Student: Here is the target, a MarR family transcriptional regulator from Burkholderiaceae: MSAVQITPTQFSVVSALARMPDMTMAELAQAMVMERTTLVRVLQPLLRSGLVMAKLGGPCQRRLQLTLTEGGQTKLADALRHWQAAQEEFEAKFGRRQAASLRRELFRLTSE

And here is the starting binder, a nanobody: ELQLVESGGGLVQAGGSLTVSCAASGDSSNIDIMGWSRQAPGKERELVAEIDILGIINYADTVKGRFTISRDNAKNTLYLQMNSLKPEDTAMYYCAAITYARGITRDHWGQGTQVTVSG

The predicted pose of the binder on its target:
């Protein structure tokens, strides 16, 4: 259906790699607060689609490292634009004042 | 204390097939890469095949199309299926694992299993 869409979790992983390239599996799992097996499952579609790549780096090229590809950086930019467009559409339908008011009410209800 | 134990070696006729296995036990939690290397008498040890935790595989040119590496995570076991075997494939086959934790990369090796291919 949405072969080009990424899940919120995948978006978070891609964003982390954009900020900190060349993380190892252990480092990325720690940054995401994620078990290694879960991270493997999240990464596999990203590798297959070419958004993330794995390489050997570090001393003597013995460390498995993950980095965002050019396609991954483009996908992140597209996802950010879609998020912004969805927020603008919501504000257009609800009005900027009404959207802000609703956000304040939800915040009050969830904080107390 | 990661331990690697190979099995399944033996004598096989040229053109035949054989599967060797490597069971990983002990502290296996940080294995990023596993693979097979081989050493023939009088030769240096050479990489045959490796697979990382993400499923990415690399083969030596001399075995591409004939050998298949795979991993069974439930059994914590690495396999090498060897087809179309040649006398040149005769060697001691070693299982290896590379771990990474807390900035430290470590190599782990099994004791090897002998594969002999007769002409």
């Amino acid at each position: 259906m949405s072969a080009v869409q990424i899940t919120p979790t995948q978006f978070s992983v891609v964003s982390a790699l954009a900020r900190m390239p060349d993380m190892t599996m252990a480092e990325l799992a720690q940054a995401m607060v994620m078990e290694r097996t879960t991270l493997v499952r999240v990464l596999q579609p990203l590798l297959r689609s070419g958004l993330v790549m794995a390489k050997l780096g570090g001393p003597c090229q013995r460390r498995l490292q993950l980095t965002l590809t050019e396609g991954g950086q483009t996908k992140l930019a597209d996802a950010l634009r879609h998020w912004q467009a969805a927020q603008e559409e919501f504000e257009a339908k609800f009005g900027r004042r009404q959207a802000a008011s609703l956000r304040r009410e939800l915040f009050r209800l969830t904080s107390e | 204390e990661l331990q690697l134990v190979e099995s399944g070696g033996g004598l096989v006729q040229a053109g035949g097939s054989l599967t060797v296995s490597c069971a990983a036990s002990g502290d296996s939690s940080n294995i990023d890469i596993m693979g097979w290397s081989r050493q023939a008498p009088g030769k240096e040890r050479e990489l045959v095949a490796e697979i990382d935790i993400l499923g990415i595989i690399n083969y030596a040119d001399t075995v591409k199309g004939r050998f298949t590496i795979s991993r069974d995570n439930a059994k914590n076991t690495l396999y090498l299926q060897m087809n179309s075997l040649k006398p040149e494939d005769t060697a001691m086959y070693y299982c290896a694992a590379i771990t990474y934790a807390r900035g430290i990369t470590r190599d782990h090796w099994g004791q090897g299993t002998q594969v002999t291919v007769s002409g």

Where do they meet?

Tutor: Numbering each chain sequentially, the binder's CDR1 meets R36 on a target helix, CDR2 covers the target's hydrophobic M25, V40, L43, L47 and L64, and CDR3 reaches target T24, E27, R62 and R63. Every structure and binding outcome here comes from computation rather than experiment. Each step modifies the baseline, the best design so far.

Student: Binder I33 in CDR1 grazes target L56, while in CDR3, T105 rests against target R62 and D107 forms a salt bridge with it. Does I33F/T105Y/D107T hurt binding?

Tutor: Yes, predicted binding suffers badly, and the starting design stays. No reliable complex emerges. The added rings may crowd the interface, but the replacements cannot be judged separately.

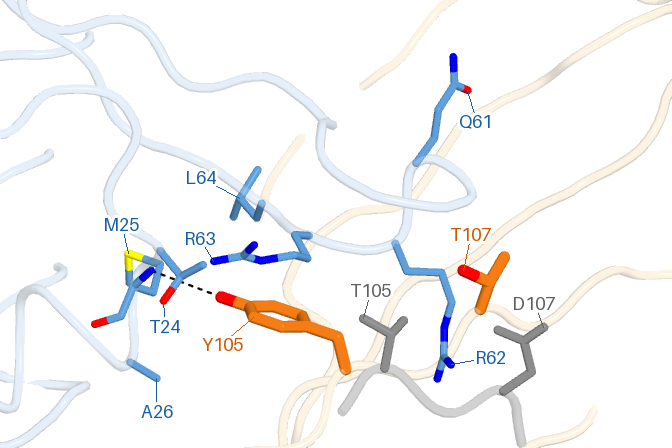
T105Y/D107T near target Q61, R62 and R63, with old side chains gray, new ones orange and target residues blue. Dashes in these pictures mark polar contacts in a single prediction; the text follows the consensus of the predictions, so the two can differ.

Student: Binder D32 pairs with target R36 and touches target L64, and the G103 backbone hydrogen-bonds to target R63. What consequence does D32E/G103Y have?

Tutor: Predicted binding becomes much weaker, so neither is kept. The binder's placement is uncertain. Glutamate preserves the charge but may be too long, or tyrosine may not fit where glycine does.

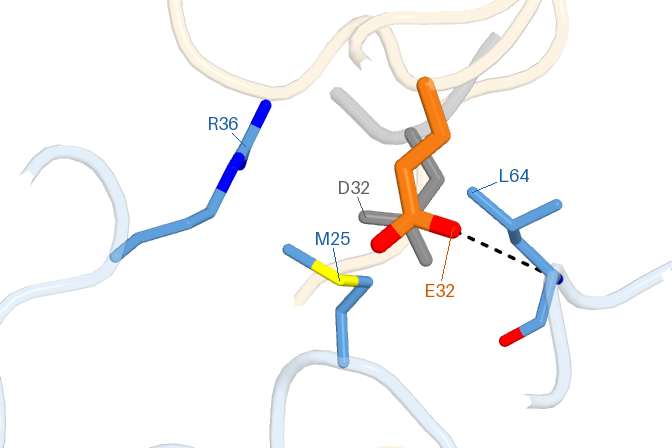
D32E beside target M25, R36 and L64.

Student: Binder I53 in CDR2 contacts target M25 and V40. Y100 lies against target T24 and R63 and hydrogen-bonds to target E27, and D107 pairs with target R62. Does I53V/Y100D/D107E make this a weaker binder?

Tutor: No, a stronger one by prediction, and it becomes the baseline. V53 retains target M25, and D100 touches and hydrogen-bonds to target T24. E107 has no lasting contact, and binder T105 also leaves target R62, so that salt bridge appears dispensable. Aspartate may suit the start of the target helix just after T24, though its contribution is not isolated.

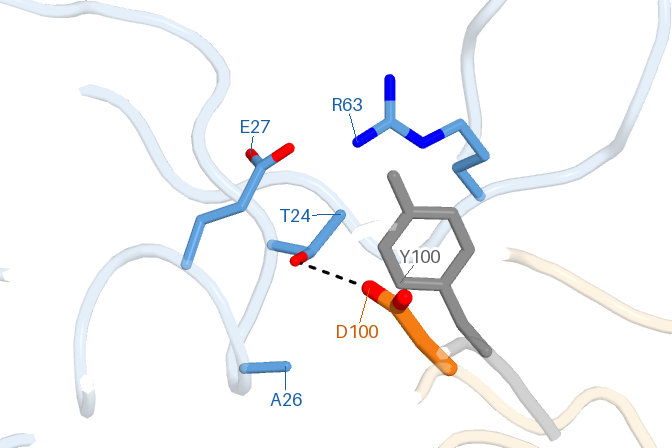
Y100D among target T24, A26, E27 and R63.

Student: In CDR1, N30 brushes target R36, while D32 pairs with that arginine and now touches both target M25 and L64. Any binding penalty from N30E/D32L?

Tutor: Yes, a large predicted penalty, so the baseline stands. There is no dependable bound structure. Leucine cannot form the salt bridge, a plausible cause, although N30E may contribute.

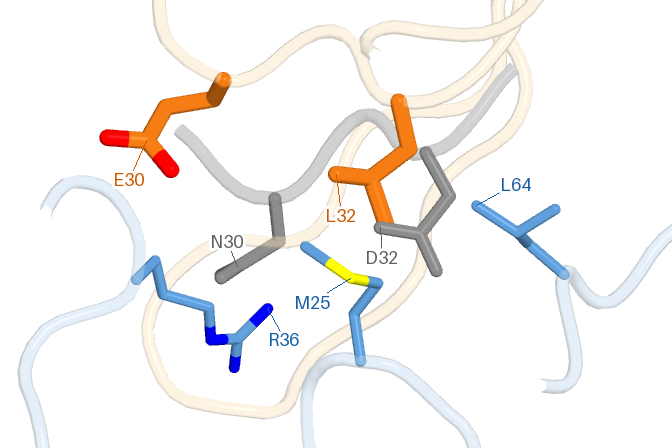
N30E/D32L with target M25, R36 and L64.

Student: The binder's I31 backbone hydrogen-bonds to target R36, D32 pairs with it, and V53 touches target M25. How would you characterise the impact of I31E/D32Y/V53M on the bound state?

Tutor: It is predicted to be strongly destabilised, and the variant is dropped. With no trustworthy arrangement to inspect, I can only suggest that tyrosine removes a useful charge while adding bulk.

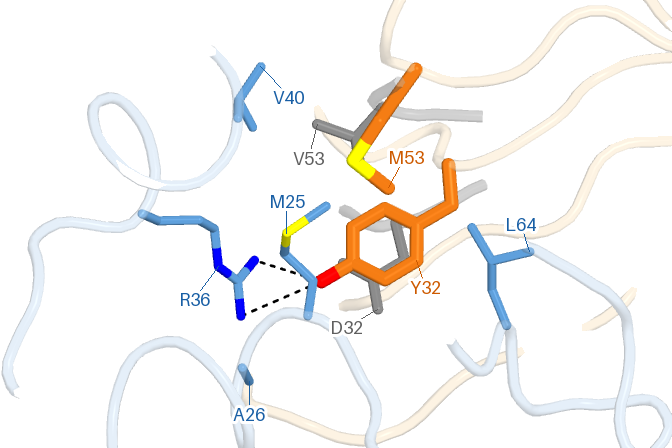
D32Y/V53M near target M25, R36, V40 and L64.

Student: In CDR3, A101 and R102 only skim target A26. Weaker or stronger: the binder with A101Y/R102G?

Tutor: Stronger, as modelled, and this is the new baseline. Both new residues still hardly touch the target, and binder I33 loses its packing against target L56. However, binder D100 now rests against target A26 and hydrogen-bonds to the backbone of target M25 and A26. A helix's first turn offers free amide groups that suit a carboxylate, and glycine's flexibility or the tyrosine may help the loop deliver it there.

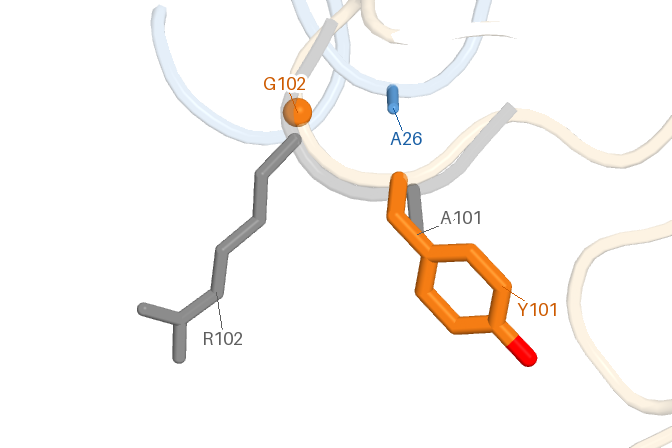
A101Y/R102G beside target A26.

Student: Binder S28 in CDR1 has no persistent target contact. Does S28I hurt binding?

Tutor: No, predicted binding is essentially unchanged, and the baseline keeps serine. I28 finds no partner either, which probably explains the indifference. Binder D100 loses its packing against target T24 at no evident cost.

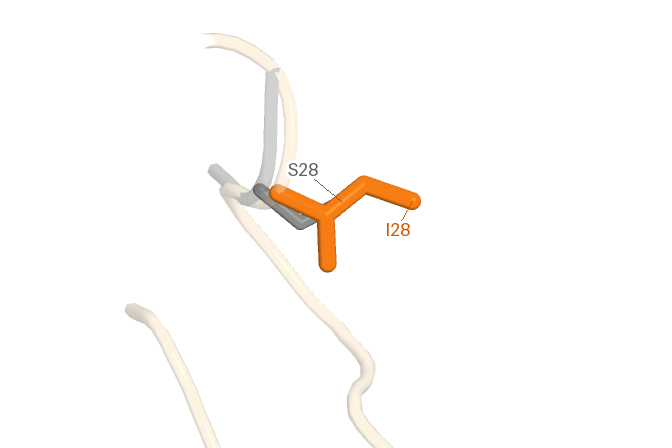
S28I, with no target residue close enough to draw.

Student: Binder I33 and, in CDR2, D52 both lean on L64 in a target strand. What consequence does I33F/D52L have?

Tutor: Computed binding becomes much weaker, so both are discarded. Each keeps that contact, F33 adds target L56 and R62, and binder T105 hydrogen-bonds to target Q61. But V53 loses target M25, and D100 loses its bond to that residue's backbone and its packing against target T24. The bulkier pair may push the binder out of position.

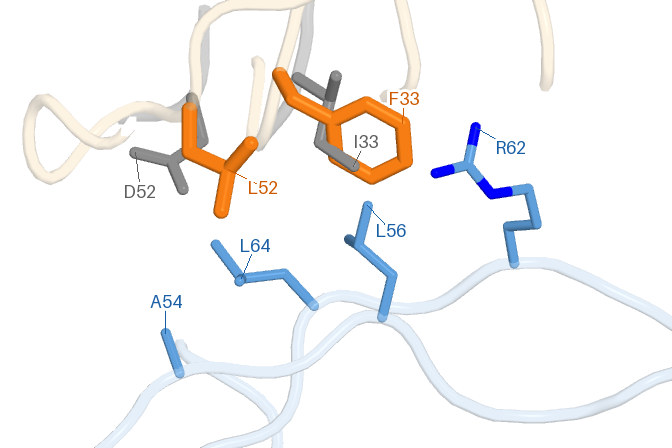
I33F/D52L against target A54, L56, R62 and L64.

Student: The binder's S29 backbone hydrogen-bonds to target R36, which N30 just brushes. Does S29A/N30W make this a weaker binder?

Tutor: Yes, weaker in the prediction, and it is not kept. A29 preserves the backbone bond and W30 lies against the arginine, but binder D100 loses its backbone bonds to target M25 and A26 and its packing on the latter. That loss probably outweighs the new contact.

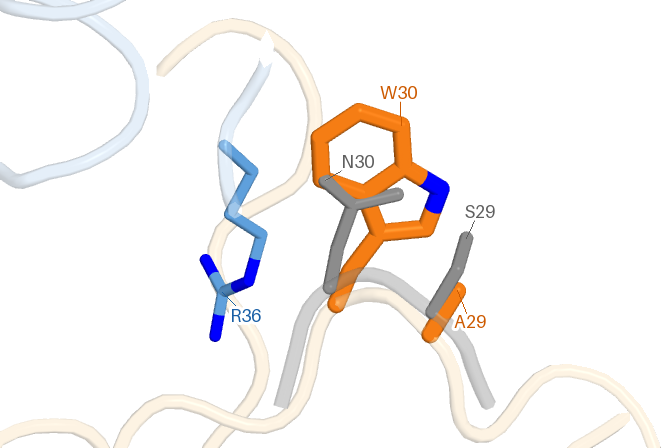
S29A/N30W beside target R36.

Student: Binder D32 still sits against target M25 and L64, paired with target R36. Any binding penalty from D32S alone?

Tutor: Yes, a heavy predicted penalty, so aspartate stays. Serine scarcely reaches target R36 or L64. Binder V53 and D100 also lose contacts at target M25 and A26. This single replacement suggests that D32 both supplies a salt bridge and helps seat the other loops.

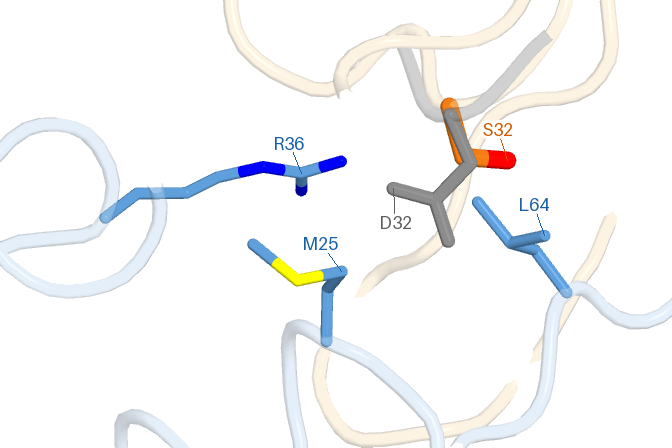
D32S with target M25, R36 and L64.

Student: Binder N30 grazes target R36, D32 pairs with it, and D100 hydrogen-bonds to target T24, M25 and A26. How does N30D/D32Y/D100H affect the bound state?

Tutor: It is greatly destabilised in the prediction, and the baseline holds. No convincing complex forms. Both interface carboxylates are gone, and a new one at position 30 apparently cannot compensate.

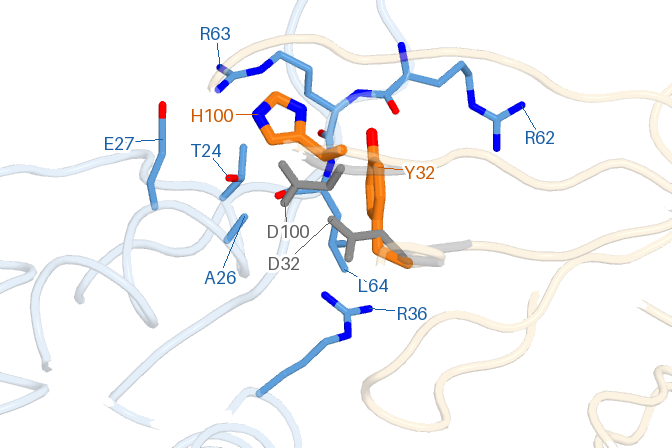
D32Y/D100H laid onto the earlier design's pose, near target T24, A26, R36 and L64.

Student: Binder D32 has hydrophobic neighbours, target M25 and L64, besides its salt bridge. Weaker or stronger: the binder with D32M?

Tutor: Far weaker, by prediction, so it is set aside. The binder has no well-defined position. Hydrophobic packing seems to be no substitute for a short acid facing target R36.

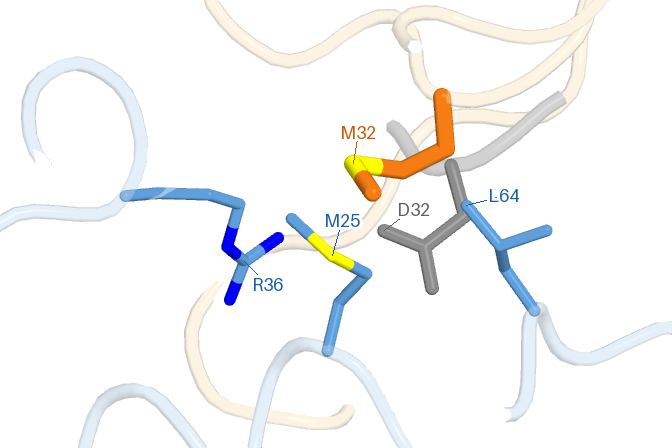
D32M among target M25, R36 and L64.

Student: Binder D52 touches target L64, D100 bonds to the start of the target helix, and the G103 backbone bonds to target R63. Does D52M/D100T/G103I hurt binding?

Tutor: Yes, it is expected to hurt, and the baseline is unchanged. M52 adds target L56, I103 keeps its bond while packing against target E27 and R63, and the binder's G102 backbone bonds to target T24. Yet T100 merely rests on that threonine. Losing the aspartate's hydrogen bonds may cost more than these additions return.

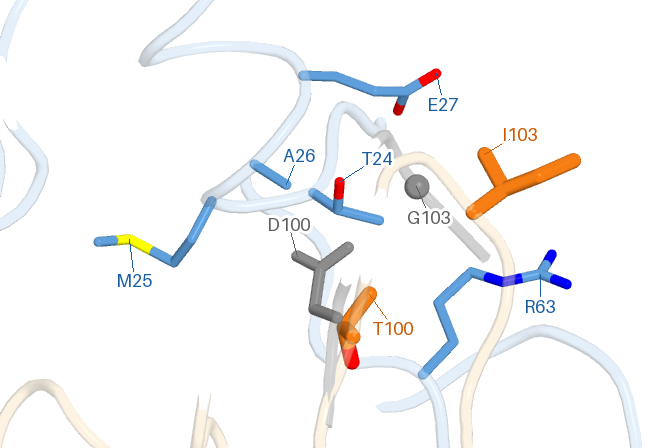
D100T/G103I near target T24, M25, A26, E27 and R63.

Student: Binder V53 contacts target M25, and G103 has its backbone bond to target R63. What consequence does V53W/G103N have?

Tutor: Predicted binding becomes far weaker, and neither carries forward. The contacts cannot be read with confidence. Tryptophan may overfill the space by target M25, though losing glycine could also strain CDR3.

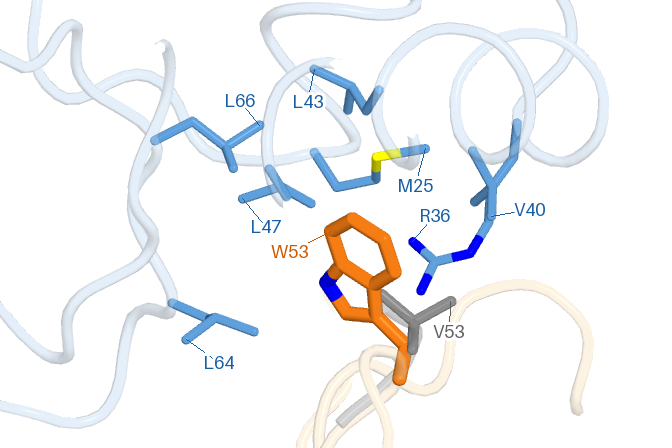
V53W facing target M25, R36, V40 and L43.

Student: Binder D52 lies against target L64. Does D52T make this a weaker binder?

Tutor: No, it is predicted to be stronger, and becomes the baseline. T52 contacts both target L56 and L64. Binder I33 gains target L56 and R63, and binder L54 gains target L64, while D100 loses its packing against target T24. A small, uncharged side chain with a methyl group probably suits these leucines better than a carboxylate, and leaves its neighbours room to settle.

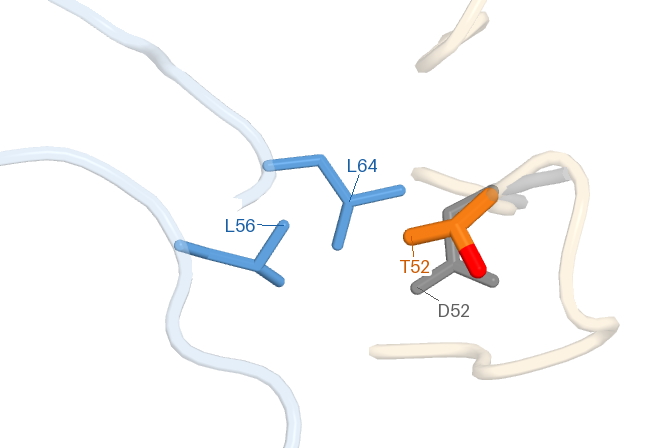
D52T beside target L56 and L64.

Student: The binder's I31 backbone bonds to target R36, D100 bonds to target T24, M25 and A26, and G102 skims target A26 and E27. Any binding penalty from I31R/D100Y/G102I?

Tutor: Yes, a severe one is predicted, so the baseline stays. No credible placement emerges. The CDR3 replacements may undo the fit at the helix start, and R31 could repel target R36.

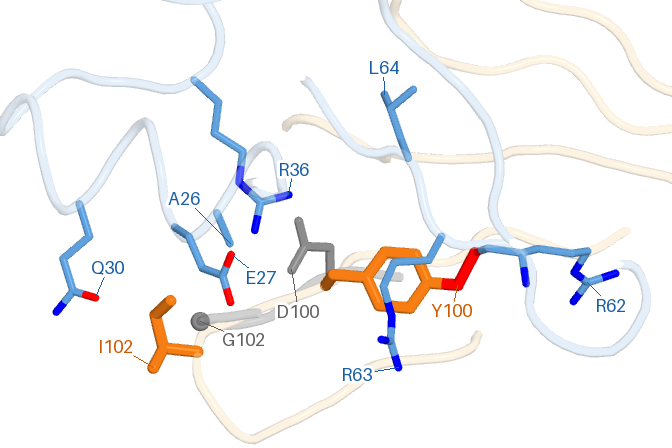
D100Y/G102I near target A26, E27, Q30 and R63.

Student: In CDR2, L54 nestles among target M25, V40, L43, L47 and L64, while N58 grazes target L56. How would you characterise the impact of L54G/N58I on the bound state?

Tutor: The modelled bound state is sharply destabilised, and the pair is rejected. The geometry is uncertain, but glycine would leave that hydrophobic patch unfilled. This seems the likelier cause, though N58I is not tested alone.

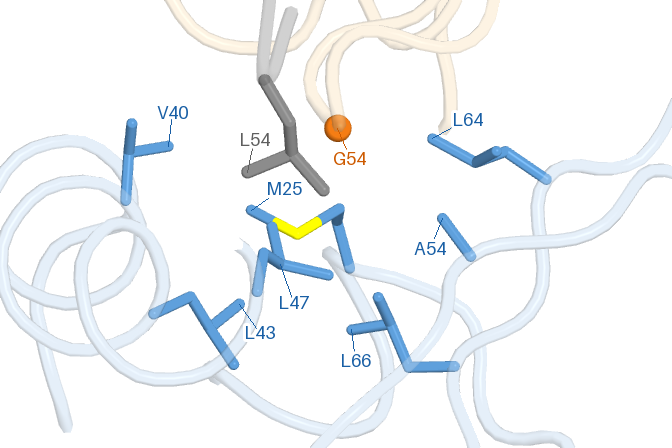
L54G amid target M25, V40, L43, L47 and L64.

Student: Binder V53 touches target M25, and Y101 only brushes target A26. Weaker or stronger: the binder with V53M/Y101A?

Tutor: Much weaker, as computed, so neither is adopted. M53 touches target M25 and R36, and A101 has no stable contact. Binder D32 loses target M25, and D100 loses both bonds to the target backbone. Methionine may crowd D32, or tyrosine may be needed to shape CDR3.

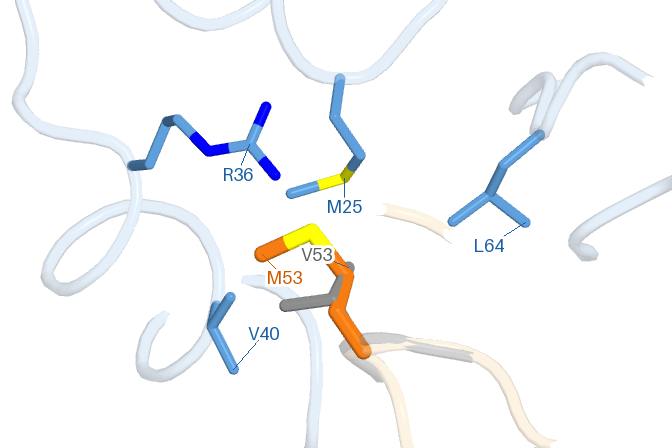
V53M near target M25, R36, V40 and L64.

Student: Which design is best overall?

Tutor: The one carrying D52T/I53V/Y100D/A101Y/R102G/D107E, which has a confidently modelled interface and is predicted to bind far better than the start: ELQLVESGGGLVQAGGSLTVSCAASGDSSNIDIMGWSRQAPGKERELVAEITVLGIINYADTVKGRFTISRDNAKNTLYLQMNSLKPEDTAMYYCAAITDYGGITREHWGQGTQVTVSG

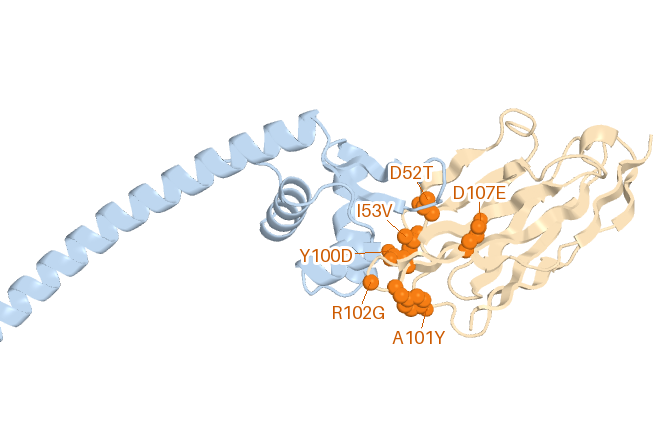
The whole final complex, with the target pale blue, the binder pale orange and side chains that differ from the start as orange spheres.

Student: So what does this target want from a binder?

Tutor: The predictions favour two short acids: D32 paired with target R36, and D100 hydrogen-bonded to target T24 and the backbone of target M25 and A26. The case for D32 is firmer, since it includes single replacements. Y101 with G102 appears to help position D100.

They also favour leucine at binder position 54 in the hydrophobic patch, a compact valine at 53 against target M25, and threonine at 52 with I33 over target L56 and L64. Around these, the binder's I31 and G103 backbones bond to target R36 and R63 respectively, E50 pairs with target R62, I98 rests against that arginine, and T105 bonds to target Q61.

They argue against replacing either aspartate and, from combined replacements only, against stripping the side chain from 54 or adding bulk at 33, 53 or 103. Extra contacts bring no predicted gain when they come at the expense of D100's bonds to the target backbone.